Biochemist: What surface does the binder cover on this target, a DUF1554 domain-containing protein from a Deltaproteobacteria bacterium?

Target: MRGALPATVGRFNFNAQLGLPGANAACKANFACSQACTRQQLQAAPTSELAGLKDINTTTVTSFWAIDSTAPILQQCNDDAVGGSGLNWEYGTAHTASRGQQMTLNNSTGVLGPVVGGIQCNIAGTSWVGCCQ

Starting minibinder: SSSQFENFTDEQLEELIQDLENLLAGLDNGEPAANPKAGTPAGRARIRRLRRDAREFLRRRRRRRRQ

Predicted structure:
């Protein structure tokens, strides 16, 4: 774990680049040789790396998008099932039924909660993207 | 498949179903969708299918929990 990008809805847009490519590029730009953390990488991170974590804007990180290519498409903020873009973390509408998975972070201890699915990708579903090497 | 809903709570499934109902109602009333594919016959069919699958999953899970 190298750090975190600013909190975002499940439609990743970092420096006008969408989806996982945008998150990966933003991670690399801020933390050399990094990319967006997968769920597995977050769960493998030592609690000492997650305790007290702040994003690049010094905002306290309290959750992560659980990026997991093995999860169902409905859980990857992909709106293909509702006629959208069909790209992960790029849902295209404020009214989309797209969902995502998240893990809460106890910031003081660095302990991650379990993967929770069914999280709305739009207004109610903001969370952080970690940057991992 | 039913696996896509396994880690939804009952409340999250109800919320998803409501979001799909609202989306379909808006499309039926001529409201523009942010994604134009949602308003096509194929798009509406996919939305109805997801709603049906979510309703069936919730119904089956509630039945199992009463046994």
């Amino acid at each position: 774990m190298r750090g975190a990008l600013p909190a975002t809805v499940g439609r990743f847009n970092f420096n006008a680049q969408l989806g996982l490519p945008g998150a990966n590029a933003a991670c690399k730009a801020n933390f050399a040789c990094s990319q967006a953390c997968t769920r597995q990488q977050l769960q493998a991170a030592p609690t000492s790396e997650l305790a007290g974590l702040k994003d690049i804007n010094t905002t306290t990180v309290t959750s992560f998008w659980a990026i997991d290519s093995t999860a169902p498409i409905l859980q990857q903020c992909n709106d293909d099932a509702v006629g959208g873009s069909g790209l992960n973390w790029e849902y295209g509408t404020a009214h989309t039924a797209s969902r995502g998975q998240q893990m809460t972070l106890n910031n003081s201890t660095g302990v991650l909660g379990p993967v929770v699915g069914g999280i709305q990708c739009n207004i109610a579903g903001t969370s952080w993207v970690g940057c991992c090497q | 498949s039913s696996s896509q809903f396994e880690n939804f709570t009952d409340e999250q499934l109800e919320e998803l179903i409501q979001d799909l109902e609202n989306l379909l109602a808006g499309l039926d009333n001529g409201e523009p969708a942010a994604n134009p594919k949602a308003g096509t016959p194929a798009g509406r069919a996919r939305i109805r299918r997801l709603r049906r699958d979510a309703r069936e999953f919730l119904r089956r899970r509630r039945r199992r929990r009463r046994q």

Structural biologist: Mostly loops, with adjoining strands. The binder's opening loop lies against target Leu74 and Gln75, its first helix crosses Ala97, Arg99 and Gly117, and its middle loop and second helix meet Asp80 to Gly83. Residues numbered above 70 always belong to the target. All structures and outcomes here are computed, and none is measured.

Biochemist: Taking the start as the incumbent, should I expect Phe5→Ile + Asp19→Thr + Ala38→Tyr to change binding?

Structural biologist: Yes, the prediction is far worse, with no reliable placement. Phe5 covers target Leu74, while Asp19 pairs with Arg99 and hydrogen-bonds to Gln120. Neutral threonine cannot form that salt bridge, which may contribute.

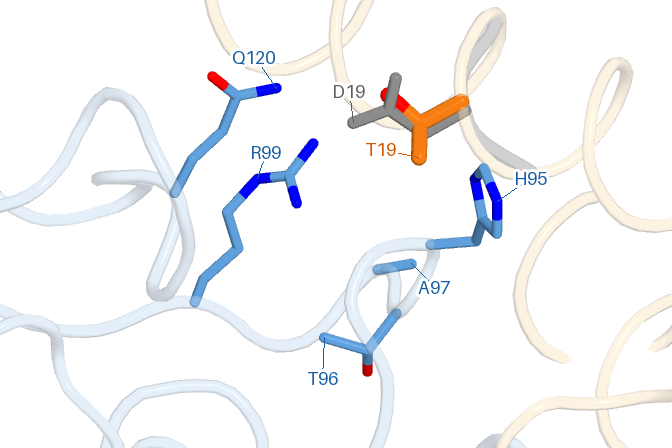
Asp19→Thr near target Arg99 and Gln120, with the mutant overlaid on the earlier pose: old side chain gray, new orange, target residues blue. Throughout, dashed lines are the polar contacts of just the one model drawn; the discussion ignores those that don't recur across predictions.

Biochemist: Is Asn7→Thr + Leu20→Ala + Leu23→Phe deleterious?

Structural biologist: Severely, in the prediction, and no dependable complex emerges. All three original residues merely graze the target, so their contacts don't explain it.

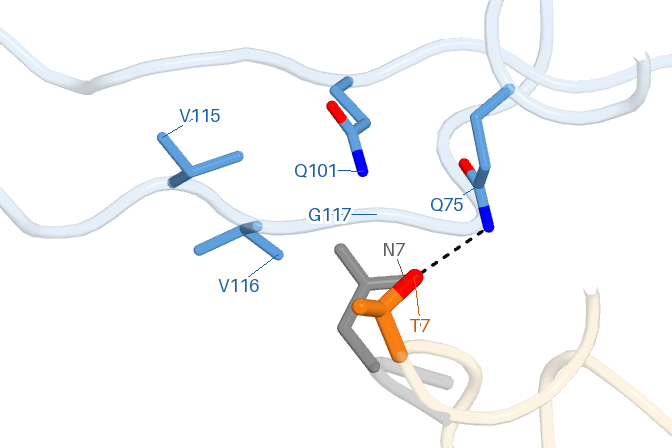
Asn7→Thr beside target Gln75, Gln101 and Gly117.

Biochemist: How does Gln12→Asn + Leu16→Phe + Lys37→Glu alter the interaction?

Structural biologist: It is greatly enhanced in the model, and this becomes the incumbent. Asn12 keeps glutamine's hydrogen bond to the target Gly117 backbone. Phe16 retains Ala97 and Arg99 and also reaches Leu74, plausibly filling that greasy patch better. Glu37, however, sits near like-charged Asp80. No replacement can be credited alone.

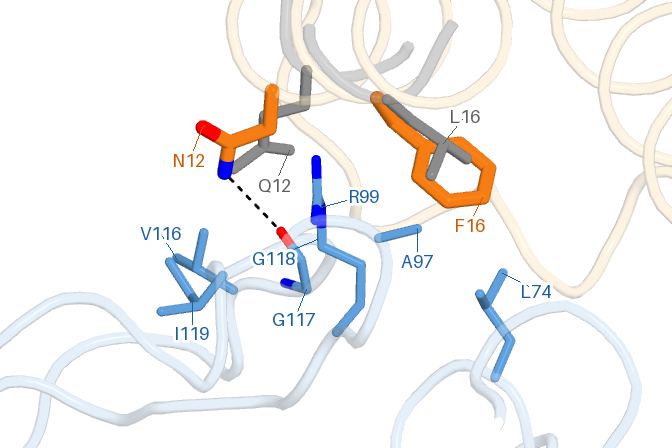
Gln12→Asn + Leu16→Phe with target Leu74, Ala97, Arg99 and Gly117.

Biochemist: What does Asn7→Pro + Leu20→Val + Ala34→Gln do to engagement?

Structural biologist: The prediction is weaker engagement. Pro7 keeps the backbone pairing with target Gly117 but lacks asparagine's hydrogen bonds to Gln75 and Gln101. Gln34 gives up alanine's contact with His95, and Val20 stays peripheral.

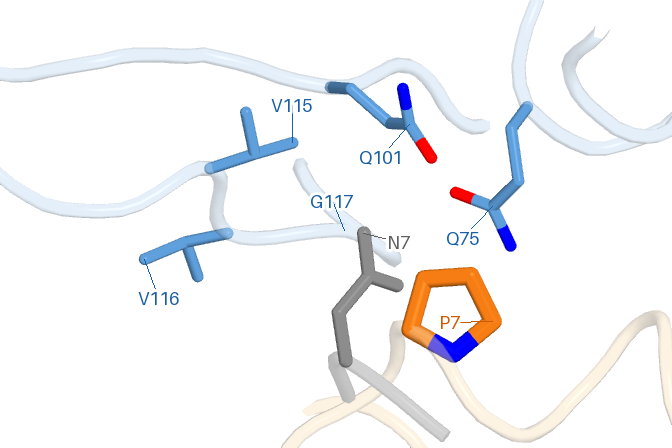
Asn7→Pro near target Gln75, Gln101 and Gly117.

Biochemist: Does Glu15→Asp + Leu20→Ile + Glu37→Asp bind more tightly or more loosely?

Structural biologist: About equally, by prediction, so the incumbent stays. The shorter Asp15 leaves target Gln120, Ile20 gains Val82, and Asp37 avoids Asp80. These small changes may cancel.

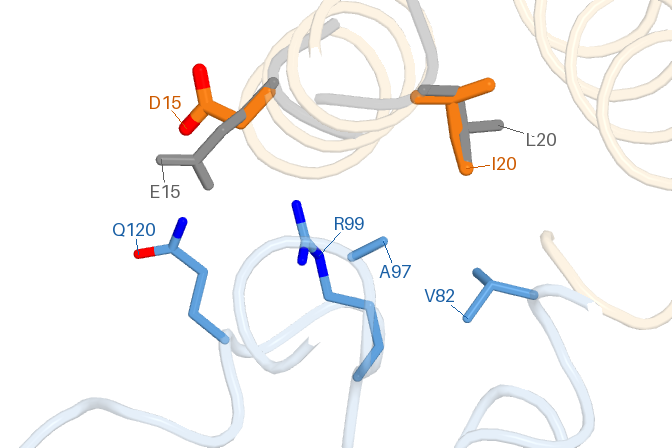
Glu15→Asp + Leu20→Ile with target Val82, Arg99 and Gln120.

Biochemist: Should Glu6→Val + Ala34→Glu + Glu37→Lys leave binding intact?

Structural biologist: Predicted binding improves, making this the incumbent. Where Glu6 had no lasting contact, Val6 rests against target Pro72, and its backbone hydrogen-bonds to Gln75. Glu34 exchanges His95 for a hydrogen bond to the Ala94 backbone. Restoring Lys37 removes a likely repulsion from Asp80. Any of these could help.

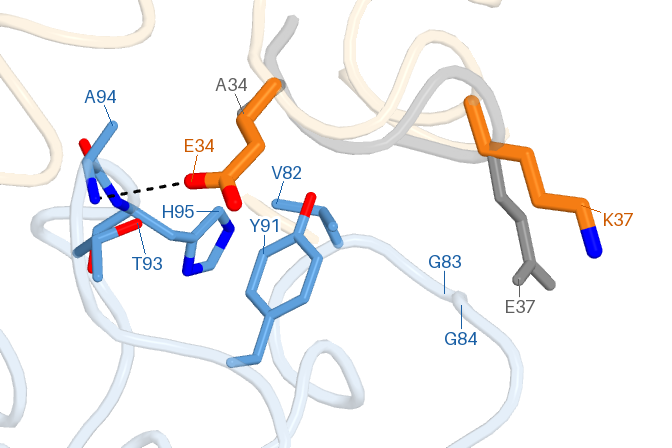
Ala34→Glu + Glu37→Lys near target Val82, Gly83, Ala94 and His95.

Biochemist: Is Phe8→Leu + Phe16→Tyr + Leu50→Ile harmful?

Structural biologist: Very, according to the model, which cannot place it reliably. The incumbent's Phe8 lies against target Gln75, Gly117 and Gly118. Glycines leave backbone exposed, which a flat ring may cover better than leucine, though the other replacements could also be responsible.

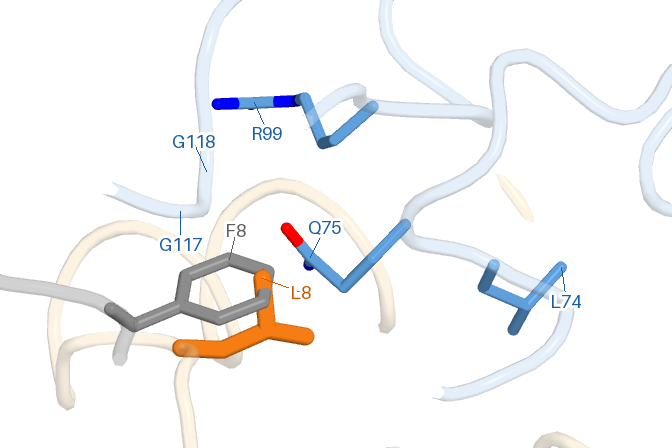
Phe8→Leu beside target Gln75, Gly117 and Gly118.

Biochemist: How does Phe16→Leu + Asn35→Thr + Leu50→Phe affect the interaction?

Structural biologist: The predicted interaction is diminished. Leu16 falls short of target Leu74, and Thr35 loses asparagine's hydrogen bond to Asp79 and contact with Val82. The larger Phe50 adds Leu74 and Ala97, apparently without compensating.

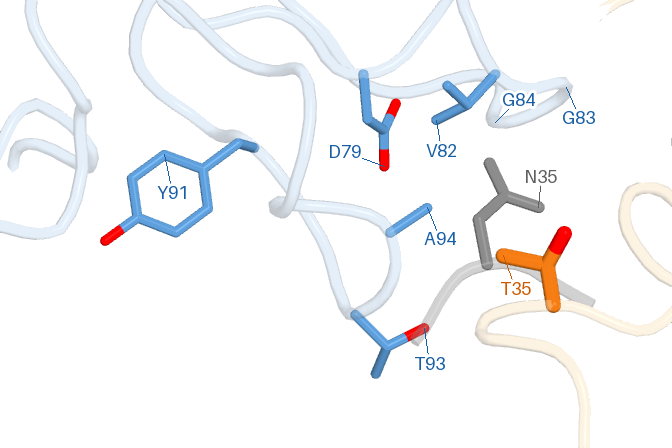
Asn35→Thr near target Asp79 and Val82.

Biochemist: What follows from Gln4→Lys + Phe8→Pro + Arg46→Lys?

Structural biologist: Much weaker predicted engagement, without a trustworthy pose. Proline removes the Phe8 ring and constrains the backbone, making it a suspect. Lys46 keeps the charge with which arginine pairs with target Asp80.

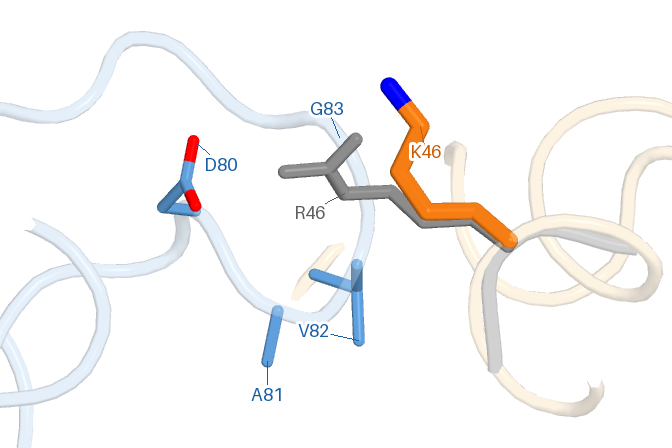
Arg46→Lys near target Asp80 and Ala81, with the mutant overlaid on the earlier pose.

Biochemist: Is Phe16→Tyr + Asn35→Val + Lys37→Trp tighter or looser than the incumbent?

Structural biologist: Far looser, in the prediction. Tyr16 hydrogen-bonds to the target Ala97 backbone but loses Leu74, so its hydroxyl may displace the ring. Val35 cannot hydrogen-bond to Asp79, and Val6 leaves Pro72, although Trp37 gains contact with Val82 and Gly83.

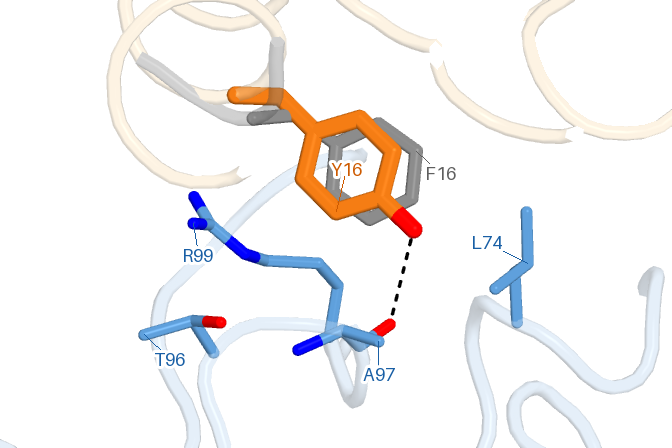
Phe16→Tyr with target Leu74, Ala97 and Arg99.

Biochemist: Should I expect Phe8→Ile + Glu34→Val + Ile47→Val to change binding?

Structural biologist: Yes, predicted binding falls sharply and the binder shifts position. Ile8 leaves the target glycines and only brushes Gln75, again suggesting that the ring matters. Val34 loses the hydrogen bond to Ala94, while Val47 still meets Val82.

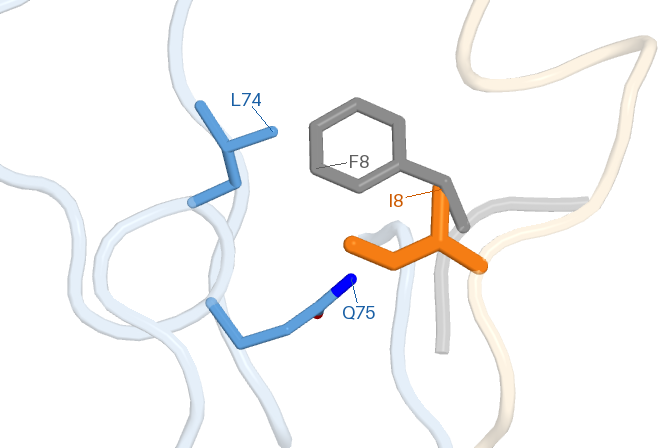
Phe8→Ile near target Leu74 and Gln75, with the old binder overlaid on the new pose.

Biochemist: Is Asn12→His + Asp19→Pro + Leu50→Val deleterious?

Structural biologist: Yes, the predicted loss is large. His12 and Val50 preserve their predecessors' contacts, but Pro19 gives up the salt bridge to target Arg99 and the hydrogen bond to Gln120. Proline may also distort the first helix.

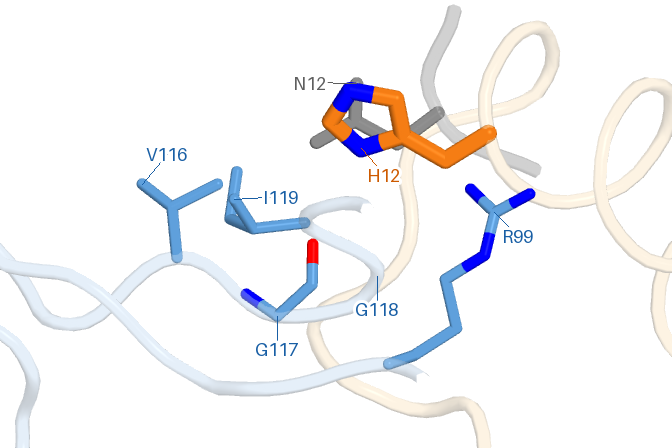
Asn12→His beside target Gly117 and Gly118.

Biochemist: How does Asn7→Gly + Glu34→Met + Arg46→Gln alter the interaction?

Structural biologist: It is diminished in the model. Gly7 still pairs with the target Gly117 backbone but has no side chain for Val115 and Val116. Met34 trades the Ala94 hydrogen bond for contact with His95. Neutral Gln46 loses the salt bridge to Asp80, which Lys37 takes over.

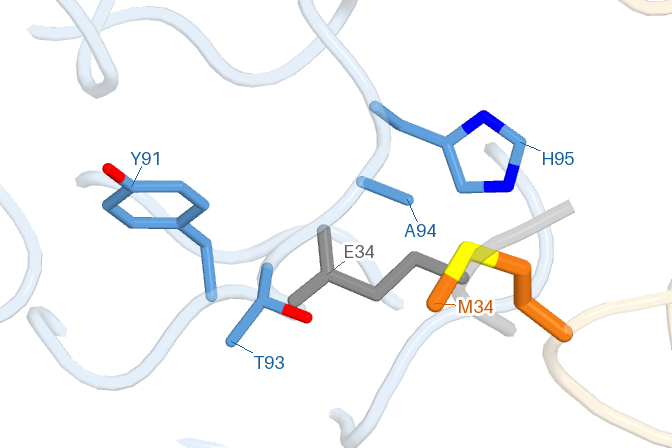
Glu34→Met near target Ala94 and His95.

Biochemist: What is the consequence of Phe16→Tyr + Glu34→Trp + Leu50→Val?

Structural biologist: Much weaker engagement is predicted. Tyr16 again gains the target Ala97 backbone and loses Leu74. Trp34 spreads over Val82, Ala94 and His95 without glutamate's hydrogen bond, and the smaller Val50 leaves Ala81.

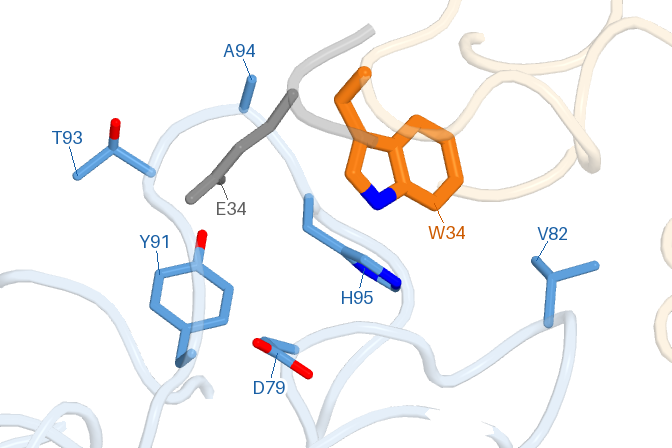
Glu34→Trp with target Val82, Ala94 and His95.

Biochemist: Does Glu34→Arg + Arg46→Ile + Leu50→Ile bind more tightly or more loosely?

Structural biologist: Far more loosely, by prediction. Arg34 moves from target Ala94 to Thr93, nonpolar Ile46 abandons Asp80 for Val82, and Ile50 loses Ala81. The opening loop also lets go of Pro72 and Leu74.

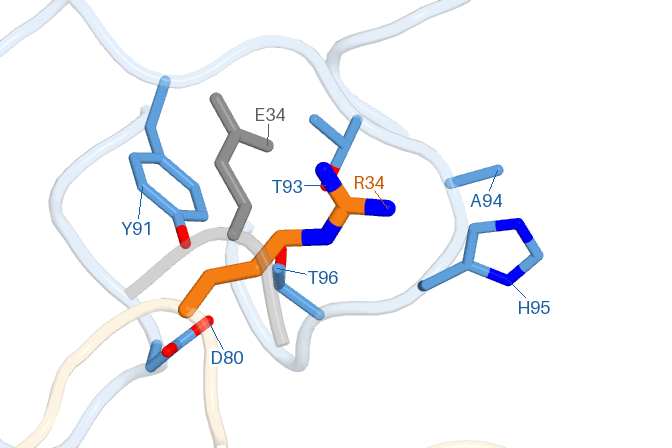
Glu34→Arg near target Thr93 and Ala94.

Biochemist: Should Phe5→His + Phe16→Val + Ile47→Trp leave binding intact?

Structural biologist: The prediction is far worse, with no settled pose. Both phenylalanines covering target Leu74 give way to more polar or smaller residues, and tryptophan may crowd Val82.

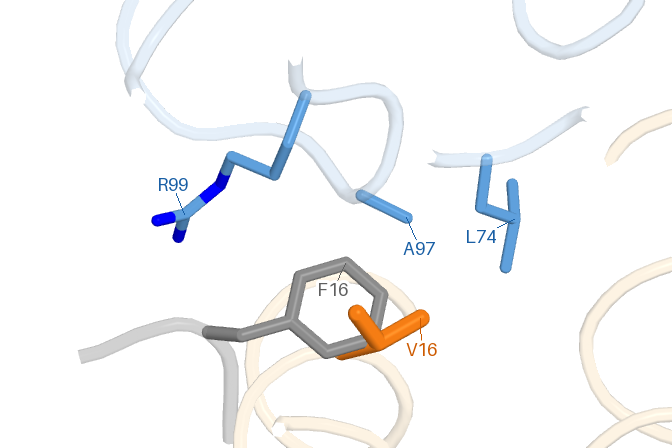
Phe16→Val with target Leu74, Ala97 and Arg99.

Biochemist: Is Phe8→Tyr + Glu34→Phe + Asn35→Tyr harmful?

Structural biologist: Yes, predicted binding declines. Tyr8 keeps the ring's contacts and adds target Arg99, and Tyr35 still hydrogen-bonds to Asp79 while covering more surface. But Phe34 lacks the Ala94 hydrogen bond and Val6 loses Pro72 and Gln75, perhaps outweighing those gains.

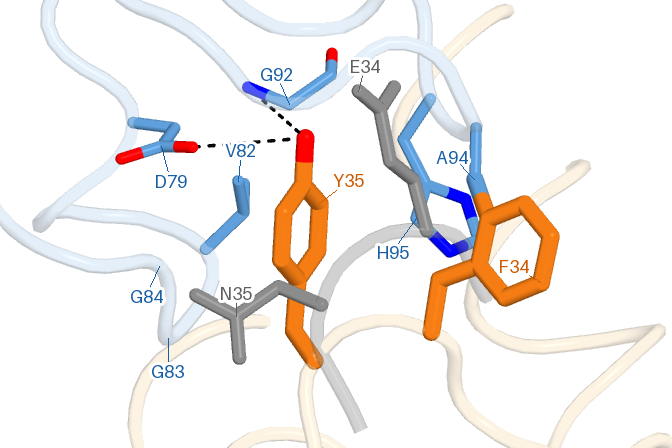
Asn35→Tyr + Glu34→Phe near target Asp79, Ala94 and His95.

Biochemist: How does Phe16→Leu + Asn22→Lys + Ile47→Arg affect the interaction?

Structural biologist: It is greatly diminished in the model, and the placement is unreliable. Asn22 has no lasting target contact to lose. Arg47 puts a charge where isoleucine meets hydrophobic target Val82, a plausible cause.

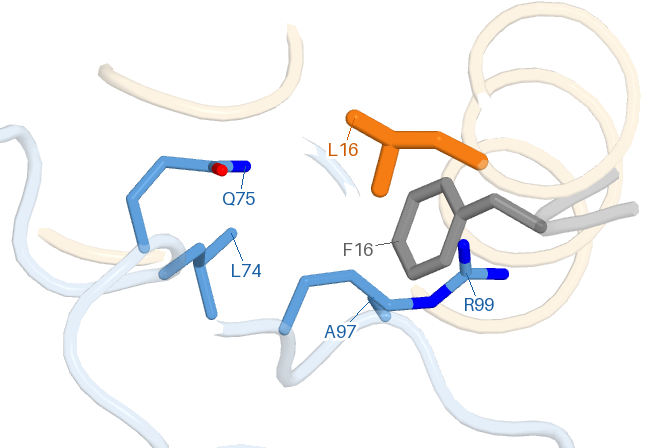
Phe16→Leu near target Leu74, Ala97 and Arg99.

Biochemist: What does Glu15→Ser + Phe16→Leu + Arg46→Lys do to engagement?

Structural biologist: Essentially no change is predicted, and the incumbent stays. Ser15 replaces the salt bridge to target Arg99 with a hydrogen bond, and Lys46 keeps arginine's polar links to Asp80. Leu16 misses Leu74, so that contact seems dispensable here, and earlier losses with Leu16 or Lys46 may owe more to the accompanying replacements.

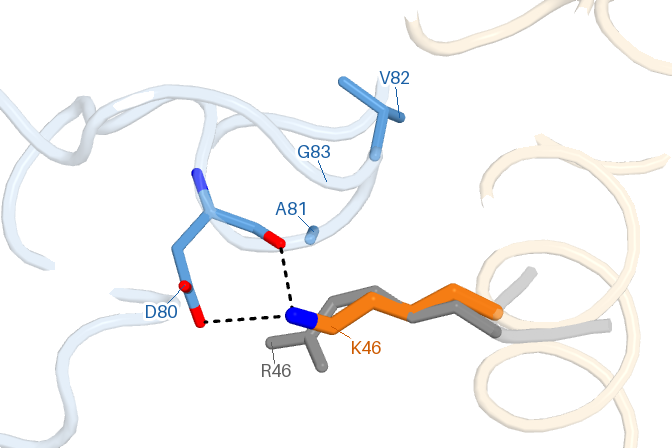
Arg46→Lys with target Asp80 and Ala81.

Biochemist: Which design is best overall?

Structural biologist: The one carrying Glu6→Val + Gln12→Asn + Leu16→Phe + Ala34→Glu. Its predicted binding is far better than the start's, and its modelled interface is confident.

Final binder: SSSQFVNFTDENLEEFIQDLENLLAGLDNGEPAENPKAGTPAGRARIRRLRRDAREFLRRRRRRRRQ

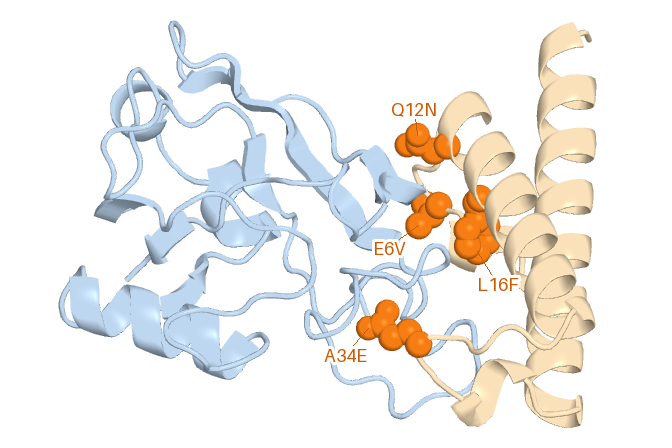
The final complex, with the target pale blue, the binder pale orange and side chains differing from the start as orange spheres.

Biochemist: So what does this target want from a binder?

Structural biologist: The predictions favor hydrophobic cover flanked by polar anchors, though every mutant combines replacements, so each preference is an inference. That cover comes from binder Phe5 at target Leu74, Val6 at Pro72, an aromatic ring at position 8 over Gly117 and Gly118, phenylalanine or leucine at 16 against Ala97 and Arg99, Ile47 at Val82, and Leu50 at Ala81.

For anchors, they favor Asn7 and Asn12 along the Gly117 backbone, acidic Asp19 facing Arg99, Glu34 at the Ala94 backbone, a hydrogen-bond donor at 35 for Asp79, and arginine or lysine at 46 for Asp80. Position 15 looks more forgiving. They disfavor losing the ring at 8, tyrosine or valine at 16, losing the charge at 19 or 46, and bulky or charged residues at 47. Larger side chains that add contact while giving up a polar anchor bring no predicted gain.